Mutations in a helical minibinder against ribosomal protein bL21

The target was bL21, a protein of the bacterial large ribosomal subunit: MAYAIFKTGGKQYRVSEGDKINVEKLDLEVGAEASFDEVLYVDGKVGTPFVEGAKVTAEVVAQNRADKVIAFKFKRRKGYHKTKGHRRQITYIQIKSISA

The starting design was an 86-residue minibinder: SPEEVRRAKEEILRVLGEKFKEINRLAEKADDEEFKERILDAEFKLVVGVVEAMERLQSKKELERLKQETIRIADGMVEKVKRALQ

Modelled complex:
């Protein structure tokens, strides 16, 4: 199974083609293509720190995707509902291709 | 010497890449997606750790120790996958 590890916004992500992930905010329109060349690993090659010539491309699916979600344990009591007002600066992307 | 340090780093990267190809090839045979994810997560952590260590280390002796530790970890992963396939 082919995967890559790339860095953007100071964070590292392990991805395969088709994966959807949230990354630090990108200044791109929804539907635009994002390109990442800070690739730490791809197809058996490890970078020093980046693999020369490697690239991960993705499509921007949404901007400022809500942070409201998932970790909510609707234990019906408290806590997690208090986090509603927080909005992160994130971009939701879908990985389109990984090349080396 | 600077040349020896560069070659030591390149050797670590080459060995790690080869080990991951073997691990991944074997793991693809497992019919257990959760196990595969654990393997890939371990690989992710190892890559990040090795890359960060090589940015700090400037001694051939330290790099040789990193290489041996990296091999030991990767070989443990190979064995873990082989057992999962039995």

The site combined strand residues I5, Q12, Y13 and R14 of the target with its N-terminal M1 and Y3 and a loop region running from L40 to P49. The binder's first helix lay along that loop and reached M1, while its second helix covered the strands. All structures and effects on binding described here were computed, and none was measured in a laboratory. Each mutant was made from, and compared with, the best design up to that point, called the parent.

N24M replaced a first-helix asparagine that only grazed the target's M1, Y3 and Y41. Relative to the parent, the mutant was predicted to be an equivalent binder, and it was not kept. Methionine found no lasting contact, so a marginal interaction seems to have been given up at little cost.

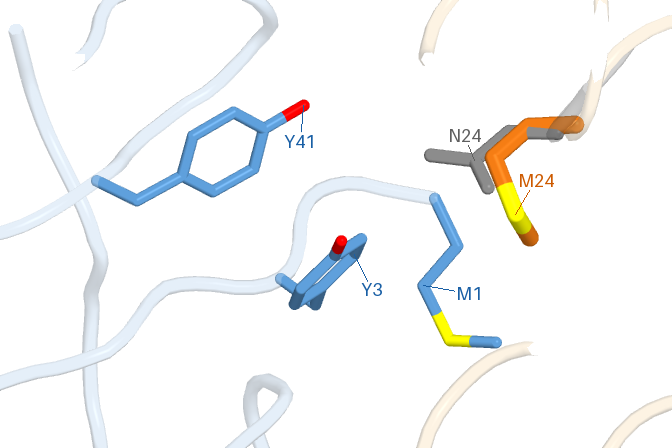
N24M beside target M1, Y3 and Y41, with the old side chain in gray, the new one in orange and target residues in blue. These views use one predicted model apiece and draw its polar contacts as dashes; the text goes by what most predictions agree on, which may be fewer bonds.

E43P changed a second-helix glutamate that hydrogen-bonded to target Y3. Bearing this mutation, the binder was predicted to bind far less strongly, and the parent stood. The mutant could not be placed reliably on the target. Proline lacks the amide hydrogen a helix needs, so the likely cause was distortion of the helix more than loss of the bond to Y3.

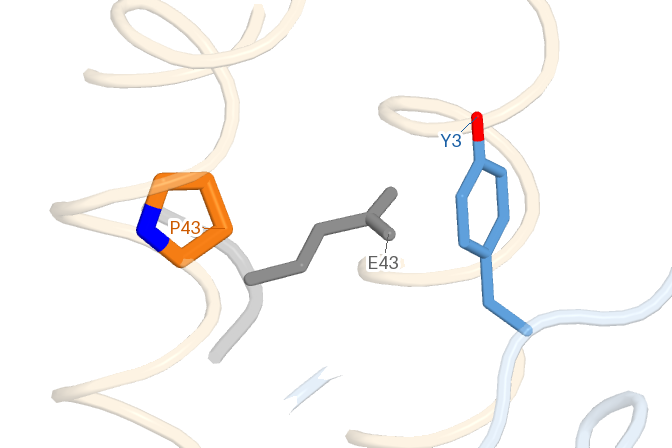
E43P with target Y3.

E37Y put an aromatic ring where a second-helix glutamate formed a salt bridge with target R14. With this change, predicted binding went down, and the mutation was dropped. Tyrosine made no persistent contact, and a neutral ring presumably could not replace a carboxylate opposite the arginine's positive charge.

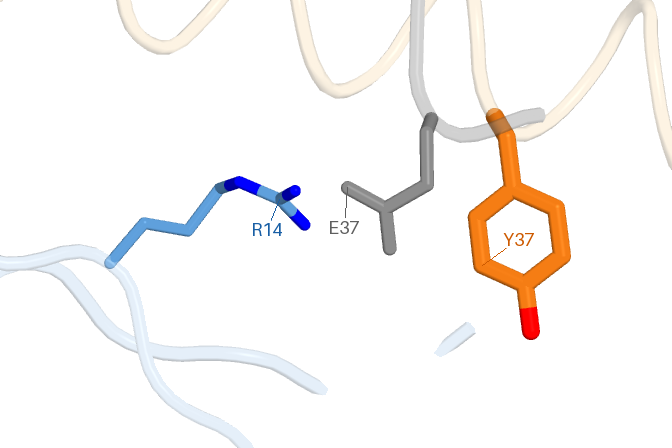
E37Y with target R14.

K21L changed a first-helix lysine lying against G44 in the target loop. The variant was predicted to gain a great deal of affinity and became the parent. Leucine touched the same glycine, so the contacts alone did not explain the gain. Glycine leaves its backbone exposed, and a compact nonpolar side chain may cover that surface better than a flexible lysine whose charge prefers water.

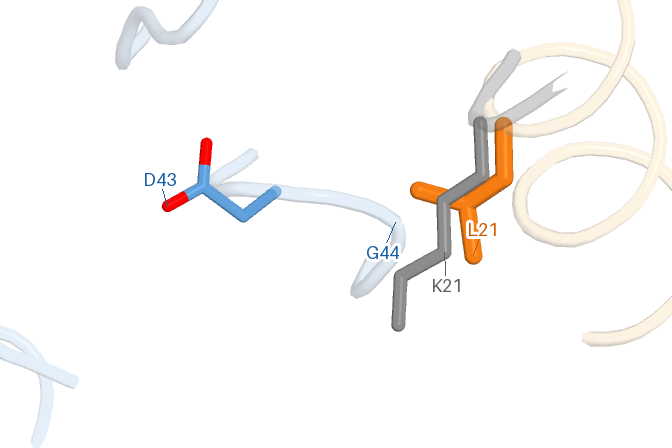
K21L with target D43 and G44.

L40V shortened the binder's L40, which reached from the second helix to target M1, Y3 and R14. Compared with the parent, this made a far poorer binder in the prediction, and leucine stayed. Valine still met Y3 and R14 but no longer M1. It probably underfilled the space, and its branching next to the backbone also suits a helix less well.

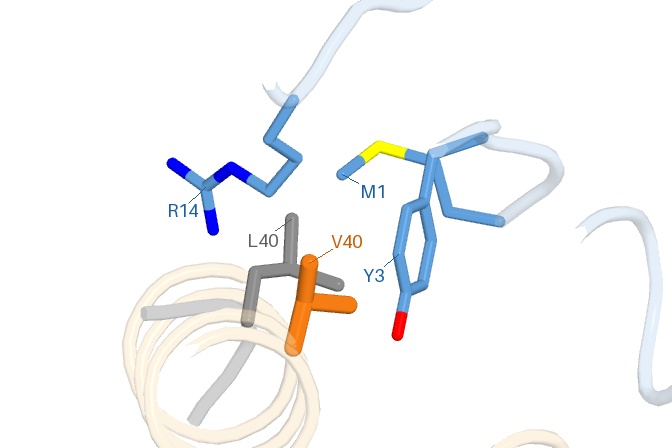
Binder mutation L40V with target M1, Y3 and R14.

E28S trimmed a first-helix glutamate that rested on target M1 and hydrogen-bonded to its backbone. Carrying serine, the binder was modelled as binding with about the same strength, and the parent was retained. Serine only brushed M1, which suggested that the original bond was worth little, as is common near a chain end where water competes.

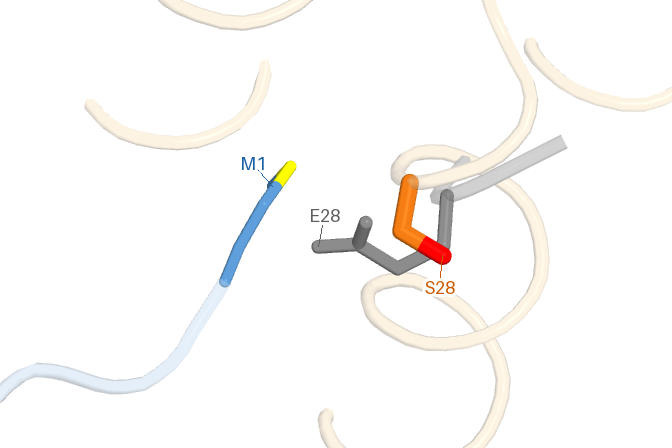
E28S with target M1.

V48N placed an amide where a second-helix valine sat against target Q12. When this change was made, computed binding fell steeply, and it was discarded. Asparagine made only glancing contact with the target's Q12 and L40, while binder V47 lost target Y41 and binder V51 lost target P49. A polar group without a good partner probably unsettled this whole stretch of nonpolar packing.

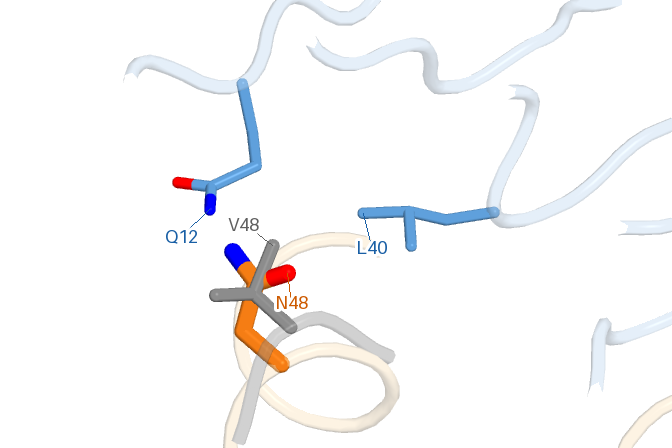
V48N with target Q12 and L40.

E37Q and V47M came together on the second helix, where E37 paired with target R14 and V47 touched target I5 and Y41. The double mutant was predicted to lose much of its affinity, and neither change was kept. Glutamine scarcely reached R14. Methionine met the target's I5, L40 and V46, while the contacts of binder L16 with target V46 and binder V51 with target P49 disappeared. The lost charge, crowding by methionine, or both could have been responsible.

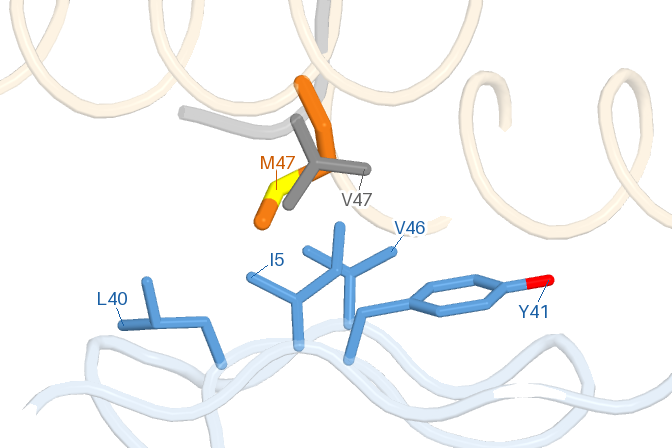
V47M with target I5, L40, Y41 and V46.

F20L and E43V altered both helices, at a phenylalanine lying on target Y41 and the glutamate bonded to target Y3. Relative to the parent, the pair made a better predicted binder, and both were carried forward with K21L. L20 kept the Y41 contact and V43 settled against Y3. Binder N24 now touched Y3 and hydrogen-bonded to it, although binder V47 lost Y41. Smaller nonpolar residues may have let the helices fit around the tyrosines more comfortably, but neither mutation could be credited alone.

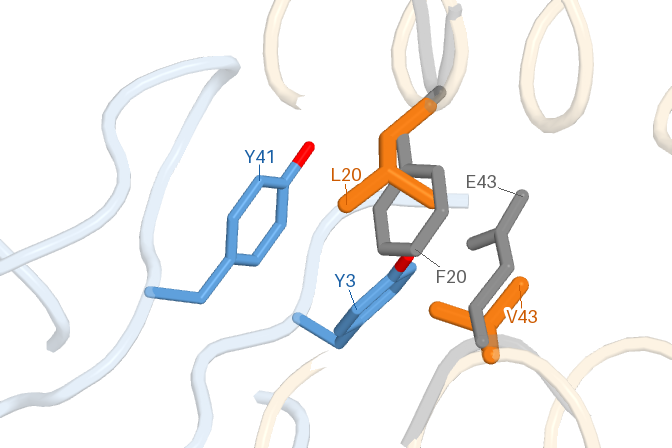
F20L and E43V with target Y3 and Y41.

L21R and F44I changed the leucine over target G44 and a second-helix phenylalanine spanning target I5, Q12, Y13 and R14. Bearing both, the binder was expected to bind far less strongly, and the parent stood. Arginine stayed on G44 and hydrogen-bonded to its backbone, while isoleucine retained only I5 and R14. Binder N24 gained a bond to target Y41, but binder V43 and V51 lost the target's Y3 and L40, respectively. Returning a charge to position 21 may have undone the earlier gain, though a cost from isoleucine could not be excluded.

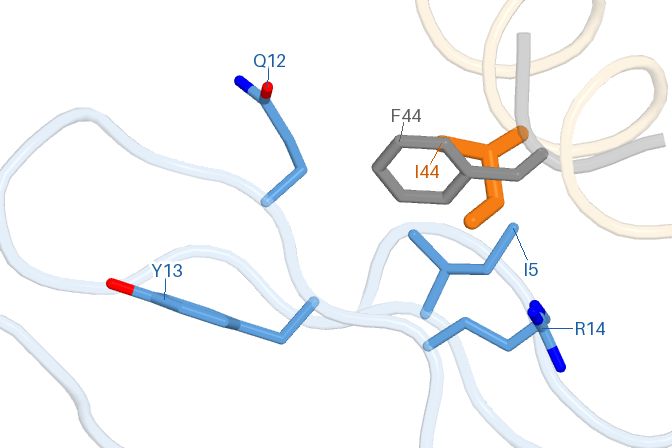
F44I with target I5, Q12, Y13 and R14.

L13A cut back a first-helix leucine that touched V46 and T48 in the target loop. With this mutation, predicted binding went up, and the mutant became the parent. Alanine kept V46, and binder K9 took over the contact with T48. Binder N24 gained a hydrogen bond to target Y41, and binder V47 reached target L40. Removing bulk plausibly let the helix seat better against the loop.

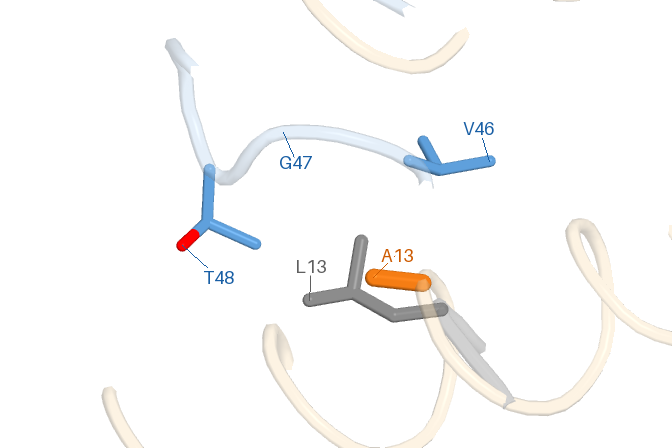
L13A with target V46, G47 and T48.

A27Y enlarged a first-helix alanine in contact with target M1. The variant was predicted to keep roughly the parent's affinity and was not adopted. Tyrosine only skimmed M1, and the binder's E28 and L40 stopped packing against it. The ring may have displaced a terminal residue that could move at little cost.

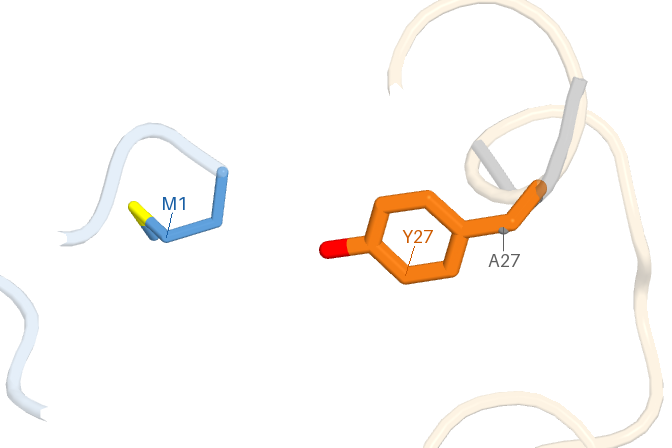
A27Y with target M1.

D41E and F44H changed a second-helix aspartate salt-bridged to target R14 and the phenylalanine across target I5, Q12, Y13 and R14. Against the parent, the pair gave an equivalent binder in the prediction and was not kept. Glutamate preserved the salt bridge, and histidine held the old ring's partners except Q12, which also lost its hydrogen bond from binder E52. Retaining an acid and a flat ring may have sufficed, although opposing effects could have cancelled.

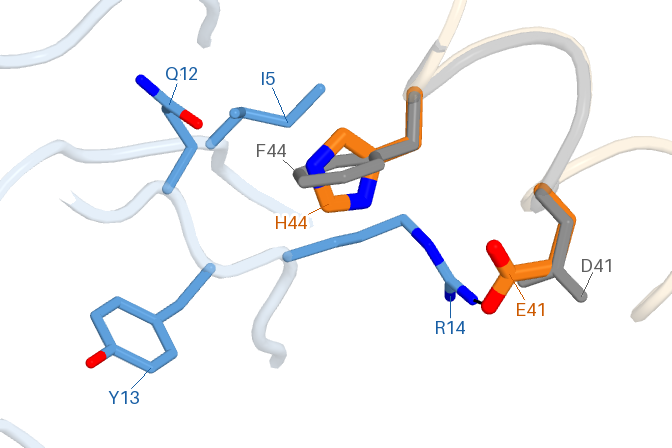
F44H and D41E with target I5, Q12, Y13 and R14.

V51I added a carbon to a second-helix valine resting on the target's L40 and P49. With isoleucine, the binder's computed strength of binding was essentially unchanged, and valine stayed. The larger residue also reached target V46, but binder K9 lost target T48 and binder E52 lost its bond to target Q12. Gains and losses may have balanced.

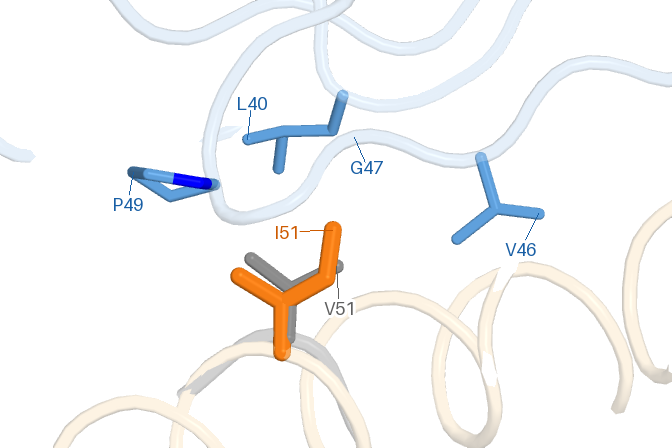
V51I with target L40, V46, G47 and P49.

F44V removed the ring that covered target I5, Q12, Y13 and R14. When this was done, predicted binding stayed about level, and the parent remained. Valine touched only I5 and R14, while binder V51 lost target L40 and binder E52 lost its bond to Q12. The ring thus appeared dispensable in this parent, which cast more suspicion on L21R in the earlier pair without proving the case.

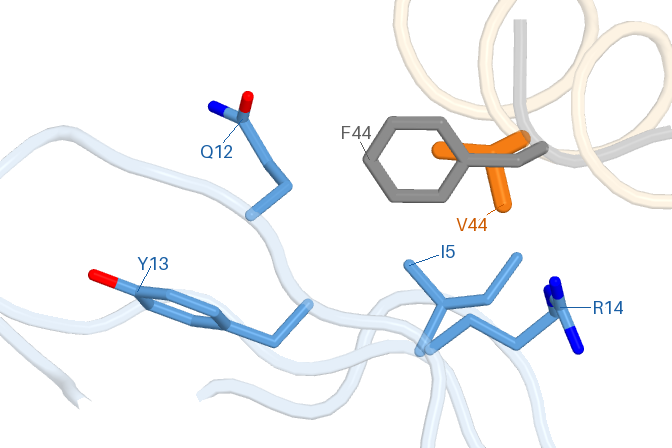
F44V with target I5, Q12, Y13 and R14.

A27L put a larger aliphatic residue in place of the alanine next to target M1. This variant was expected to hold about the parent's affinity and was not carried forward. Leucine made no stable contact, and the binder's E28 and L40 both lost M1, backbone hydrogen bond included. M1 therefore seemed to contribute little, so its loss was probably not the main trouble with L40V.

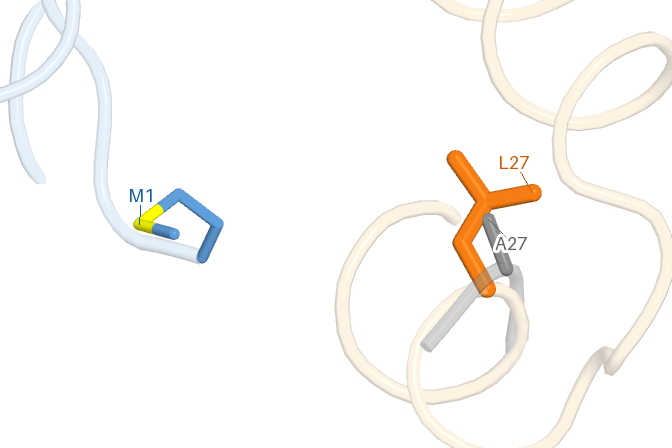
A27L with target M1.

A27L was then combined with E55A, changing both the alanine by target M1 and a second-helix glutamate lying against target P49. Relative to the parent, the double mutant was a comparable predicted binder and was set aside. Leucine hardly met M1, binder E28 no longer packed against it, and A55 had no lasting partner. Since A27L alone had been neutral, the E55 contact appeared to matter little.

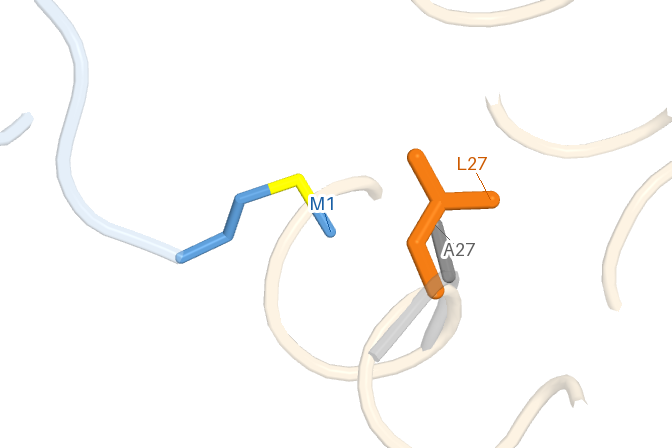
A27L shown with target M1.

E28I replaced the glutamate that lay on target M1 and bonded to its backbone. Bearing isoleucine, the binder was predicted to bind about as strongly as before, and the parent was kept. Isoleucine stayed in contact with M1 without the hydrogen bond, which, as with serine, seemed unnecessary.

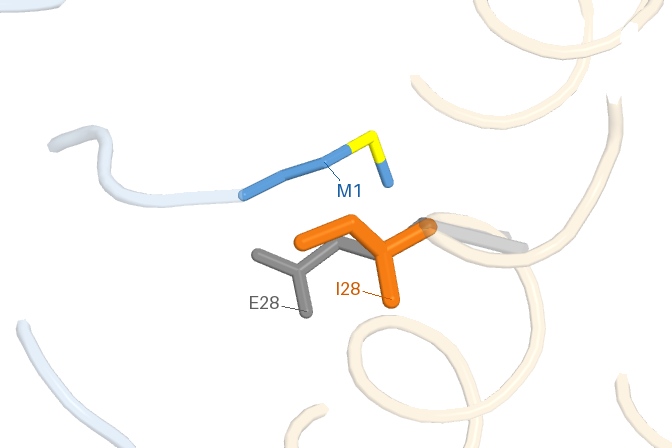
E28I with target M1.

The best design carried L13A, F20L, K21L and E43V. Its interface was modelled with confidence, and it was predicted to bind far better than the starting design.

Its sequence was: SPEEVRRAKEEIARVLGEKLLEINRLAEKADDEEFKERILDAVFKLVVGVVEAMERLQSKKELERLKQETIRIADGMVEKVKRALQ

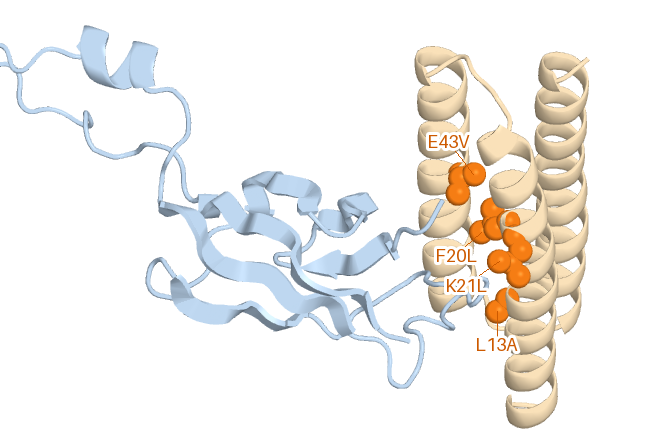
The whole final complex, with the target in pale blue, the binder in pale orange and side chains that differ from the start as orange spheres.

Along the target loop, the predictions favored modestly sized nonpolar side chains on the binder's first helix. The clearest cases were leucine at 21 over target G44 and alanine at 13 beside target V46. Leucine at 20 and valine at 43 were favored as a pair near target Y41 and Y3, and binder N24 ended up hydrogen-bonded to both tyrosines. On the second helix, the interface appeared to depend on leucine at 40 against target Y3 and R14, a nonpolar valine at 48 against target Q12, and an acid at 37 opposite R14, which binder D41 also engaged.

The predictions were largely indifferent to the changes tried at binder positions 27 and 28, near target M1, and at 51 and 55, and position 44 accepted valine despite the breadth of the phenylalanine's contacts. They argued against proline within the second helix, a shorter residue at 40, a polar one at 48 and loss of the charge at 37. Long, positively charged residues at 21 also looked unfavorable, while methionine at 47 remained only a suspect, having never been tried alone.